User: How can a binder grip a site that mixes oily side chains with charged residues and exposed loop backbone? The target is a Pseudomonadota protein annotated as "RNA signal recognition particle 4.5S RNA".

Target sequence: MSDVTISETPTTYVDGFVCPVKAENRDAYLKSAQVTATLFKELGALAVVENWGDDVPEGKLTSLPMAVKLEAGEVVVFSWVVWPSKEVRNTAWEKAQADPRMAEMDMPFDGKRLIYGGFQTIFTA

Starting minibinder: MVIEIKKKLMSFLIEDPEFRELLKSKFEVSDLPDGGLRVRLRSKKEEDKFEETIKEFFEKNGYTESGFELVRVNLRAMFKKYRNQ

Co-folded model of the target and the binder:
Amino acid sequence: MSDVTISETPTTYVDGFVCPVKAENRDAYLKSAQVTATLFKELGALAVVENWGDDVPEGKLTSLPMAVKLEAGEVVVFSWVVWPSKEVRNTAWEKAQADPRMAEMDMPFDGKRLIYGGFQTIFTA
Amino acid sequence: MVIEIKKKLMSFLIEDPEFRELLKSKFEVSDLPDGGLRVRLRSKKEEDKFEETIKEFFEKNGYTESGFELVRVNLRAMFKKYRNQ
């Protein structure tokens, strides 16, 4: 008797962020991001990745710079948090609302233009 | 409770004169030396009103819903922190 199950169904869930950051605030942004990353890892995140824009096309119809209305002297930051599941992610955000590090964290970016969403992972390689 | 919103925490809002005037018109607010704001919130109802006021400000100005959601997380953490003082 053989029972062959070939399946890799990811259960991970991702929060993705795009935001504009003044170039001169890179160090302040990194410092704040490290505090956030420490908190999210404690709350069950598998990974926290912060990416400073380097080769980001300006676009014409659309682009990452256009999506956040990037201004002169700013860089697009593209970031994500990987969670083991949507349930862990939802609980983590609720707990973050009670953590004093979140109350004391600097926001050296323009929160008015920040965009983000939650994404169910559908494939990994 | 009395919360203190240091300028660096939310400079993209705190430095906006329209936002400052809106808060001063609806809440007991005074200035901090660093340019931040000190806000007295006397009840859960006032906490909810404060959060809703910021949400409406975002909506009026066409700011992102995602940006407000992040501010809300920060505000609720502040409420929790200061409630024990």
């Amino acid at each position: 008797m053989s029972d062959v199950t070939i399946s890799e169904t990811p259960t991970t869930y991702v929060d993705g962020f795009v935001c504009p950051v003044k170039a001169e605030n890179r160090d302040a942004y990194l410092k704040s991001a490290q505090v956030t990353a420490t908190l999210f890892k404690e709350l069950g995140a598998l990974a926290v990745v912060e990416n400073w824009g380097d080769d980001v096309p300006e676009g014409k119809l659309t682009s990452l710079p256009m999506a956040v209305k990037l201004e002169a002297g700013e860089v697009v930051v593209f970031s994500w948090v990987v969670w083991p599941s949507k349930e862990v992610r939802n609980t983590a955000w609720e707990k973050a609302q009670a953590d004093p590090r979140m109350a004391e964290m600097d926001m050296p970016f323009d929160g008015k233009r920040l965009i983000y969403g939650g994404f169910q992972t559908i494939f990994t390689a | 409770m009395v919360i203190e919103i240091k300028k660096k925490l939310m400079s993209f809002l705190i430095e906006d004169p329209e936002f400052r005037e809106l808060l001063k018109s609806k809440f007991e607010v005074s200035d901090l030396p660093d340019g931040g704001l000190r806000v007295r919130l006397r009840s859960k109802k006032e906490e909810d009103k404060f959060e809703e006021t910021i949400k409406e400000f975002f909506e009026k100005n066409g700011y992102t819903e995602s940006g407000f959601e992040l501010v809300r997380v920060n505000l609720r953490a502040m409420f929790k922190k200061y409630r024990n003082q």

Expert: It has to cover nonpolar surface while compensating polar groups for the water they lose. The starting binder lays its fourth helix across the site, with further contacts from its first helix and nearby loops. All structures here are modeled, so every effect on binding is a prediction rather than a measurement.

User: What does the binder mutation D48E do?

Expert: D48E is predicted to be neutral. This position in the third helix has no persistent target contact with either acidic side chain. Binder V73 loses contact with target M102, with no evident cost. The starting sequence remains the working design.

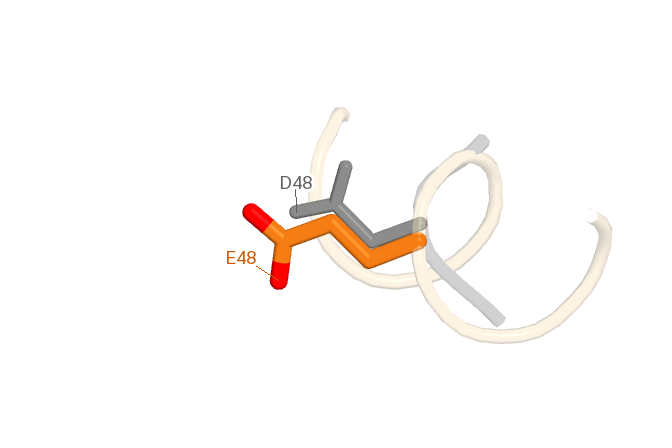
D48E, with the old side chain gray and the new one orange; target residues, otherwise blue, are too distant to appear. Here and below, any dashes link polar atoms that lie close in one sampled model; the description keeps to bonds found in a majority of the models.

User: What about F12T, in the first helix?

Expert: Computed binding goes down with F12T. The phenylalanine rests against target M107, G111 and K112, and a small, branched threonine probably cannot cover that surface. The variant has no reliably modeled placement, so its contacts are unknown. F12 stays.

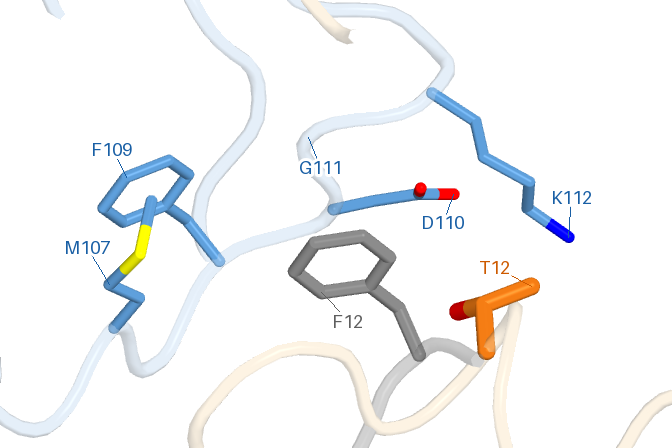
F12T beside target M107, G111 and K112.

User: And V73I, in the fourth helix?

Expert: V73I leaves computed binding about the same. Valine touches target W93, Q97 and M102, whereas isoleucine keeps W93 and Q97. Contact with target L114 also passes from binder S66 to L70. The extra carbon seems tolerated without being useful, and valine is retained.

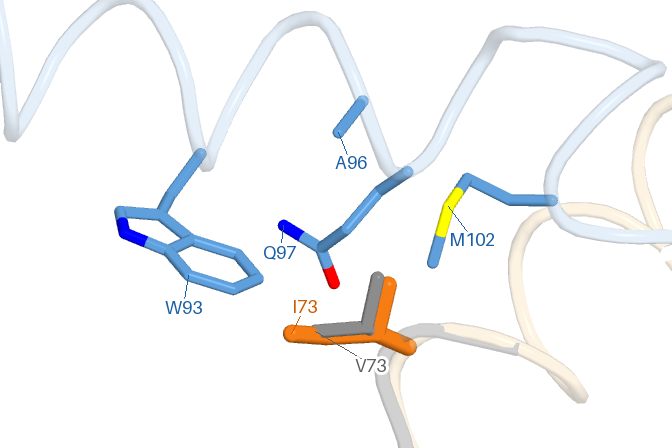
V73I with target W93, Q97 and M102.

User: How does K8Y fare?

Expert: K8Y is predicted to make little difference. Both side chains at this loop position lie against target D106, although tyrosine loses the backbone hydrogen bond to target M107. A positive charge appears dispensable here, but the mutation is not adopted.

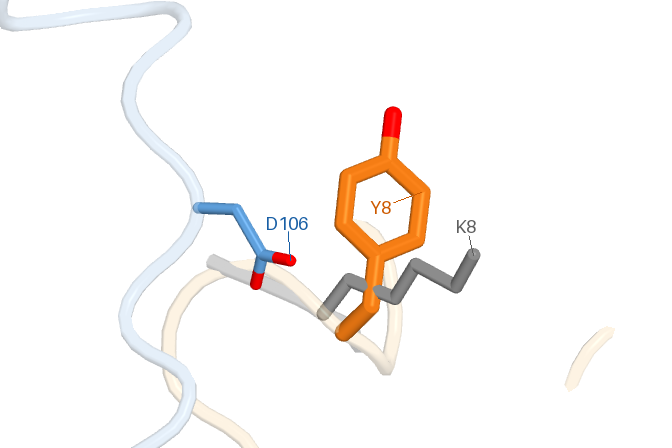
K8Y next to target D106.

User: What happens with F12E?

Expert: F12E is predicted to weaken binding greatly. It puts a carboxylate where the ring meets target M107, G111 and K112. Stripping water from a charge is costly, which may contribute, but the variant's placement is too uncertain to tell. It is set aside.

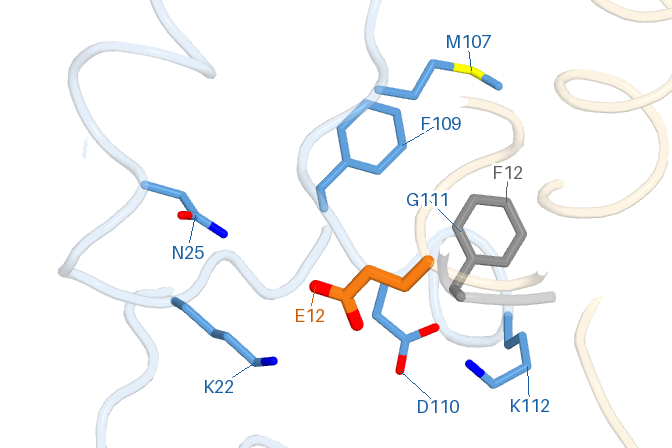
F12E near target M107, D110, G111 and K112.

User: And F12H?

Expert: Computed binding drops sharply with F12H, so F12 remains. No dependable arrangement emerges for this variant. Histidine is aromatic but smaller and more polar, suggesting that a flat ring alone is not enough for the target surface around M107 and G111.

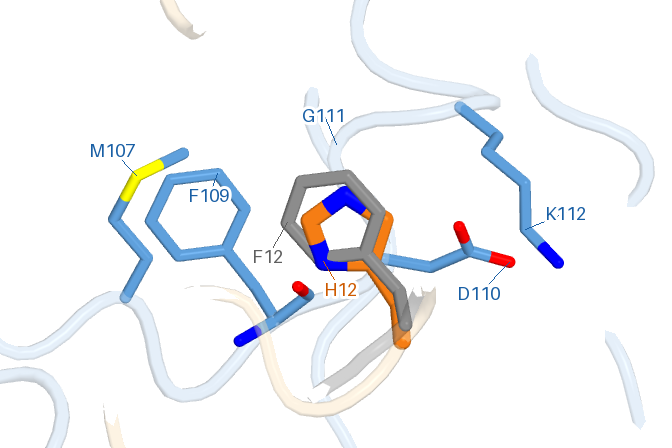
F12H alongside target M107, G111 and K112.

User: What does F12L do?

Expert: F12L is predicted to be strongly deleterious and is not kept. Its contacts cannot be assigned with confidence. Since leucine is nonpolar too, phenylalanine's fit against the target loop probably depends on size and shape as well as oiliness.

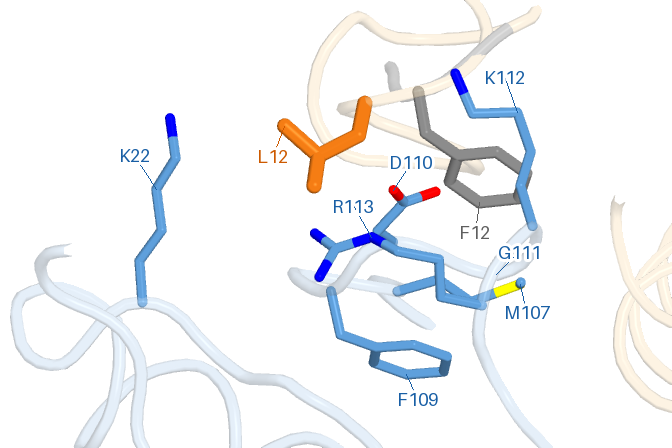
F12L with the target loop around M107, G111 and K112.

User: What about S66W, in the fourth helix?

Expert: S66W is predicted to impair binding severely. Serine sits against target L114, I115 and Y116 and hydrogen-bonds to the Y116 backbone. A bulky indole may neither fit there nor replace that bond, though the model gives no trustworthy placement to confirm this. S66 stays.

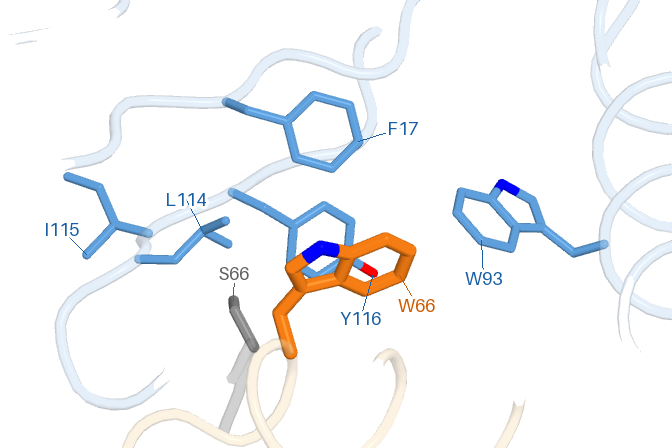
S66W beside target L114, I115 and Y116.

User: And N74K, in the same helix?

Expert: Computed binding goes up greatly with N74K. Asparagine hydrogen-bonds to the backbone of target M102 and touches M107. Lysine keeps these interactions and also bonds to the backbones of target A103 and M105. Its long, flexible chain probably brings the ammonium group within reach of carbonyl oxygens where the target helix gives way to a loop.

Elsewhere, binder K81 gains packing against target E104, and binder L70 replaces S66 against target L114. N74K enters the working design.

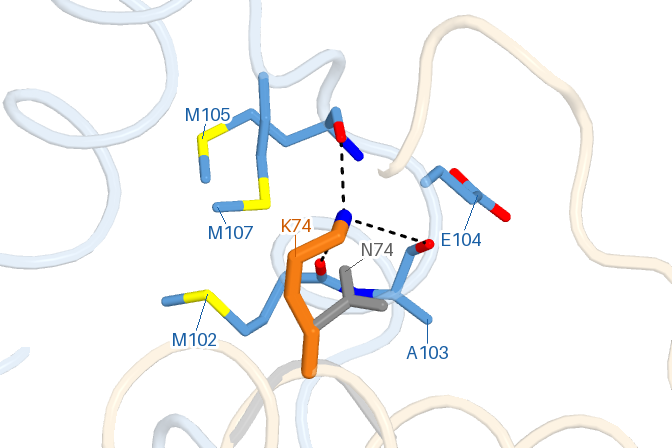
N74K with target M102, A103, M105 and M107.

User: How does the loop mutation T64L fare?

Expert: T64L is predicted to weaken binding markedly relative to the N74K working design. Threonine hydrogen-bonds to the backbones of target K112 and L114 and nestles against R113, L114 and I115. Leucine, which has no hydroxyl, keeps only the I115 contact.

Binder S66 also shifts its hydrogen bond from target Y116 to L114, and binder K8 gains a salt bridge to target D106. These apparently cannot replace the threonine's anchoring, and T64 is retained.

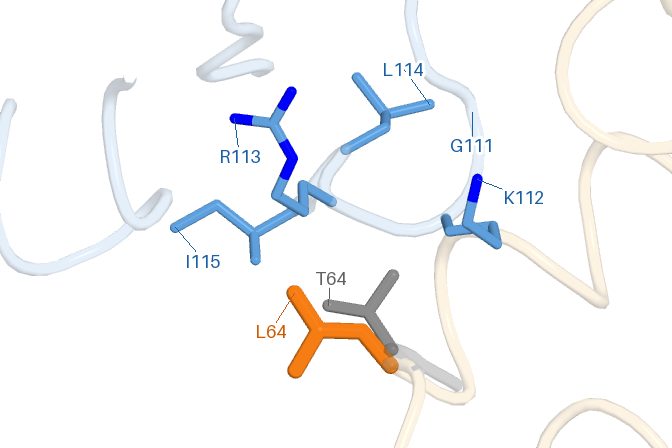
T64L near target K112, R113, L114 and I115.

User: What does M78G do?

Expert: With M78G, computed binding goes far down. Methionine in the fourth helix covers target A103, which glycine hardly reaches. Binder K74 also loses its bond to the A103 backbone, although binder K8 gains a salt bridge to target D106. Lost packing and glycine's tendency to loosen helices could both contribute. M78 stays.

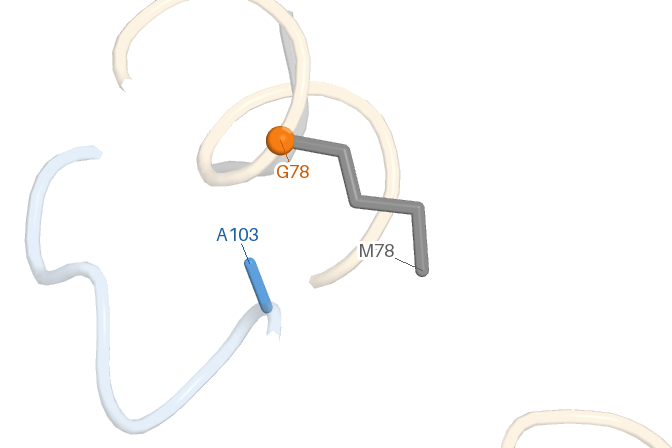
M78G opposite target A103.

User: What about L9Q?

Expert: L9Q is predicted to improve binding. In the working design, this loop leucine simply rests against target E104. Glutamine preserves that contact and adds a hydrogen bond to the E104 backbone, while binder K74 and K81 gain packing against target A103. An amide seems to suit this polar edge of the site, and L9Q is carried forward with N74K.

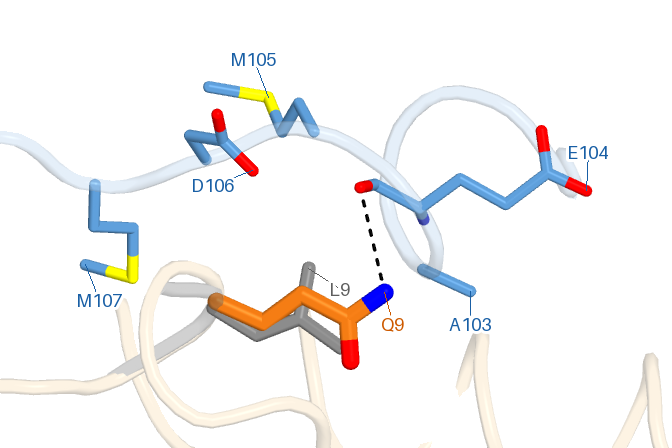
L9Q beside target A103, E104 and M105.

User: And R76K?

Expert: R76K is predicted to be neutral against the working design carrying both mutations. Either residue reaches from the fourth helix to target Q97, so arginine's guanidinium appears to offer nothing special. R76 is kept.

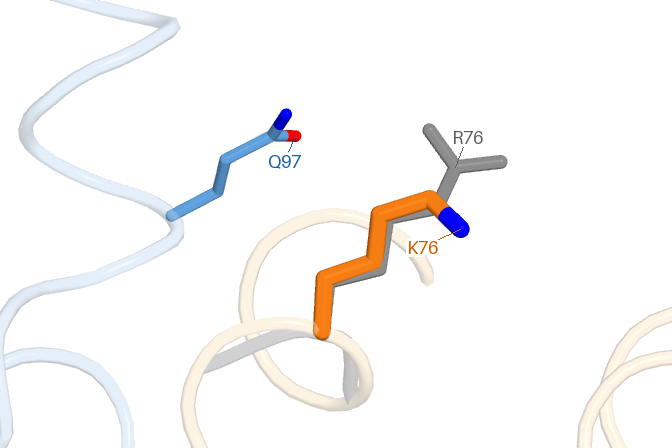
R76K next to target Q97.

User: What happens with F12D?

Expert: F12D is predicted to be highly deleterious. In the working design, the ring contacts target M107, D110, G111 and K112. Aspartate forms a salt bridge with K112 but sits near the like charge of D110 and gives up the ring's packing.

Binder Q9 and K74 lose some packing too. New hydrogen bonds from binder S11 to the target backbone at F109 and G111 apparently do not compensate, and the variant is dropped.

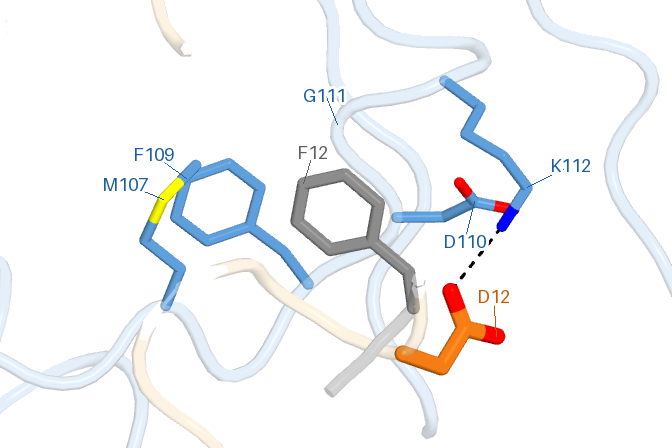
F12D with target M107, D110 and K112.

User: How does A77L fare?

Expert: Computed binding falls steeply with A77L. Alanine in the fourth helix lies against target Q97, M102 and A103, with a backbone hydrogen bond to Q97. Leucine additionally touches target A98 and D99 but loses that bond.

Binder Q9 trades its hold on target E104 for a bond to the A103 backbone, and binder E69 leaves target Y116. The larger side chain probably nudges the binder out of position despite touching more residues. A77 stays.

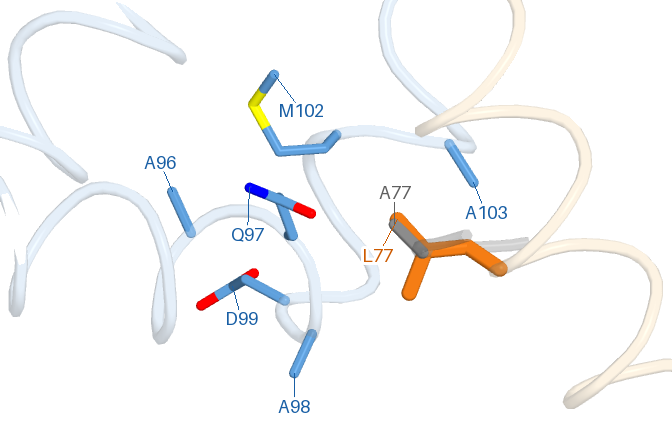
A77L among target Q97, A98, D99, M102 and A103.

User: What about F12M?

Expert: F12M is predicted to impair binding. Methionine touches target K22, F109 and D110, losing the ring's contacts with M107, G111 and K112. Binder S11 gains contacts with that loop, while binder Q9 and L70 lose packing on target E104 and L114, respectively. A flexible nonpolar chain seems to settle differently from a rigid ring, and F12 is retained.

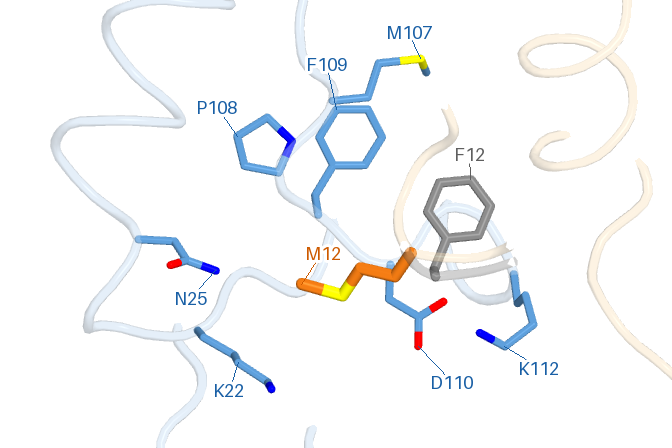
F12M near target K22, M107, F109 and D110.

User: And F12N?

Expert: F12N is predicted to weaken binding substantially. In place of the ring's broad contact, asparagine only grazes target F109, D110 and K112. Binder S11 gains hydrogen bonds to the target backbone, but binder Q9, L70 and K74 lose some packing. Because asparagine is neutral, charge alone is unlikely to explain the losses at this position. The working design is unchanged.

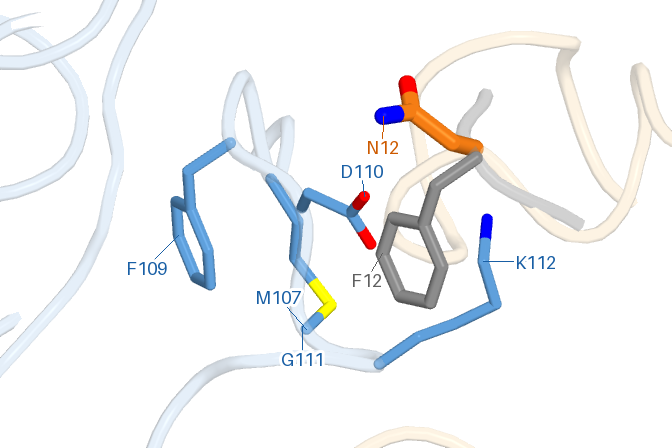
F12N alongside target F109, D110 and K112.

User: Which design comes out best overall?

Expert: The variant carrying L9Q and N74K does. It is predicted to bind far better than the start, and its interface is modeled with confidence.

Final sequence: MVIEIKKKQMSFLIEDPEFRELLKSKFEVSDLPDGGLRVRLRSKKEEDKFEETIKEFFEKNGYTESGFELVRVKLRAMFKKYRNQ

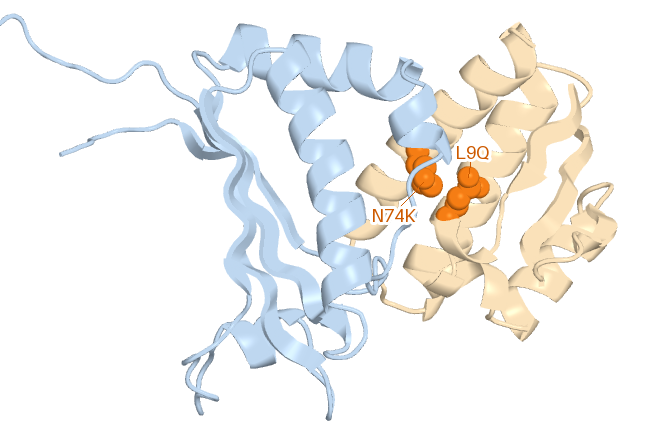
The whole final complex, with the target pale blue, the binder pale orange and the L9Q and N74K side chains as orange spheres.

User: What does this target want from a binder?

Expert: The predictions favor side chains that hydrogen-bond to exposed target backbone. On the binder, that means lysine at 74 for target M102, A103 and M105, glutamine at 9 for target E104, and small hydroxyl-bearing residues at 64 and 66 for target K112, L114 and Y116.

They also favor closely fitted nonpolar packing, with phenylalanine at binder position 12, a small alanine at 77 and methionine at 78. Binder positions 8, 48, 73 and 76 tolerate the substitutions tried, without predicted gain. The models argue against replacing F12 even with another nonpolar residue, trading T64's hydroxyl for a larger oily group, adding bulk at 66 or 77, and removing the side chain at 78.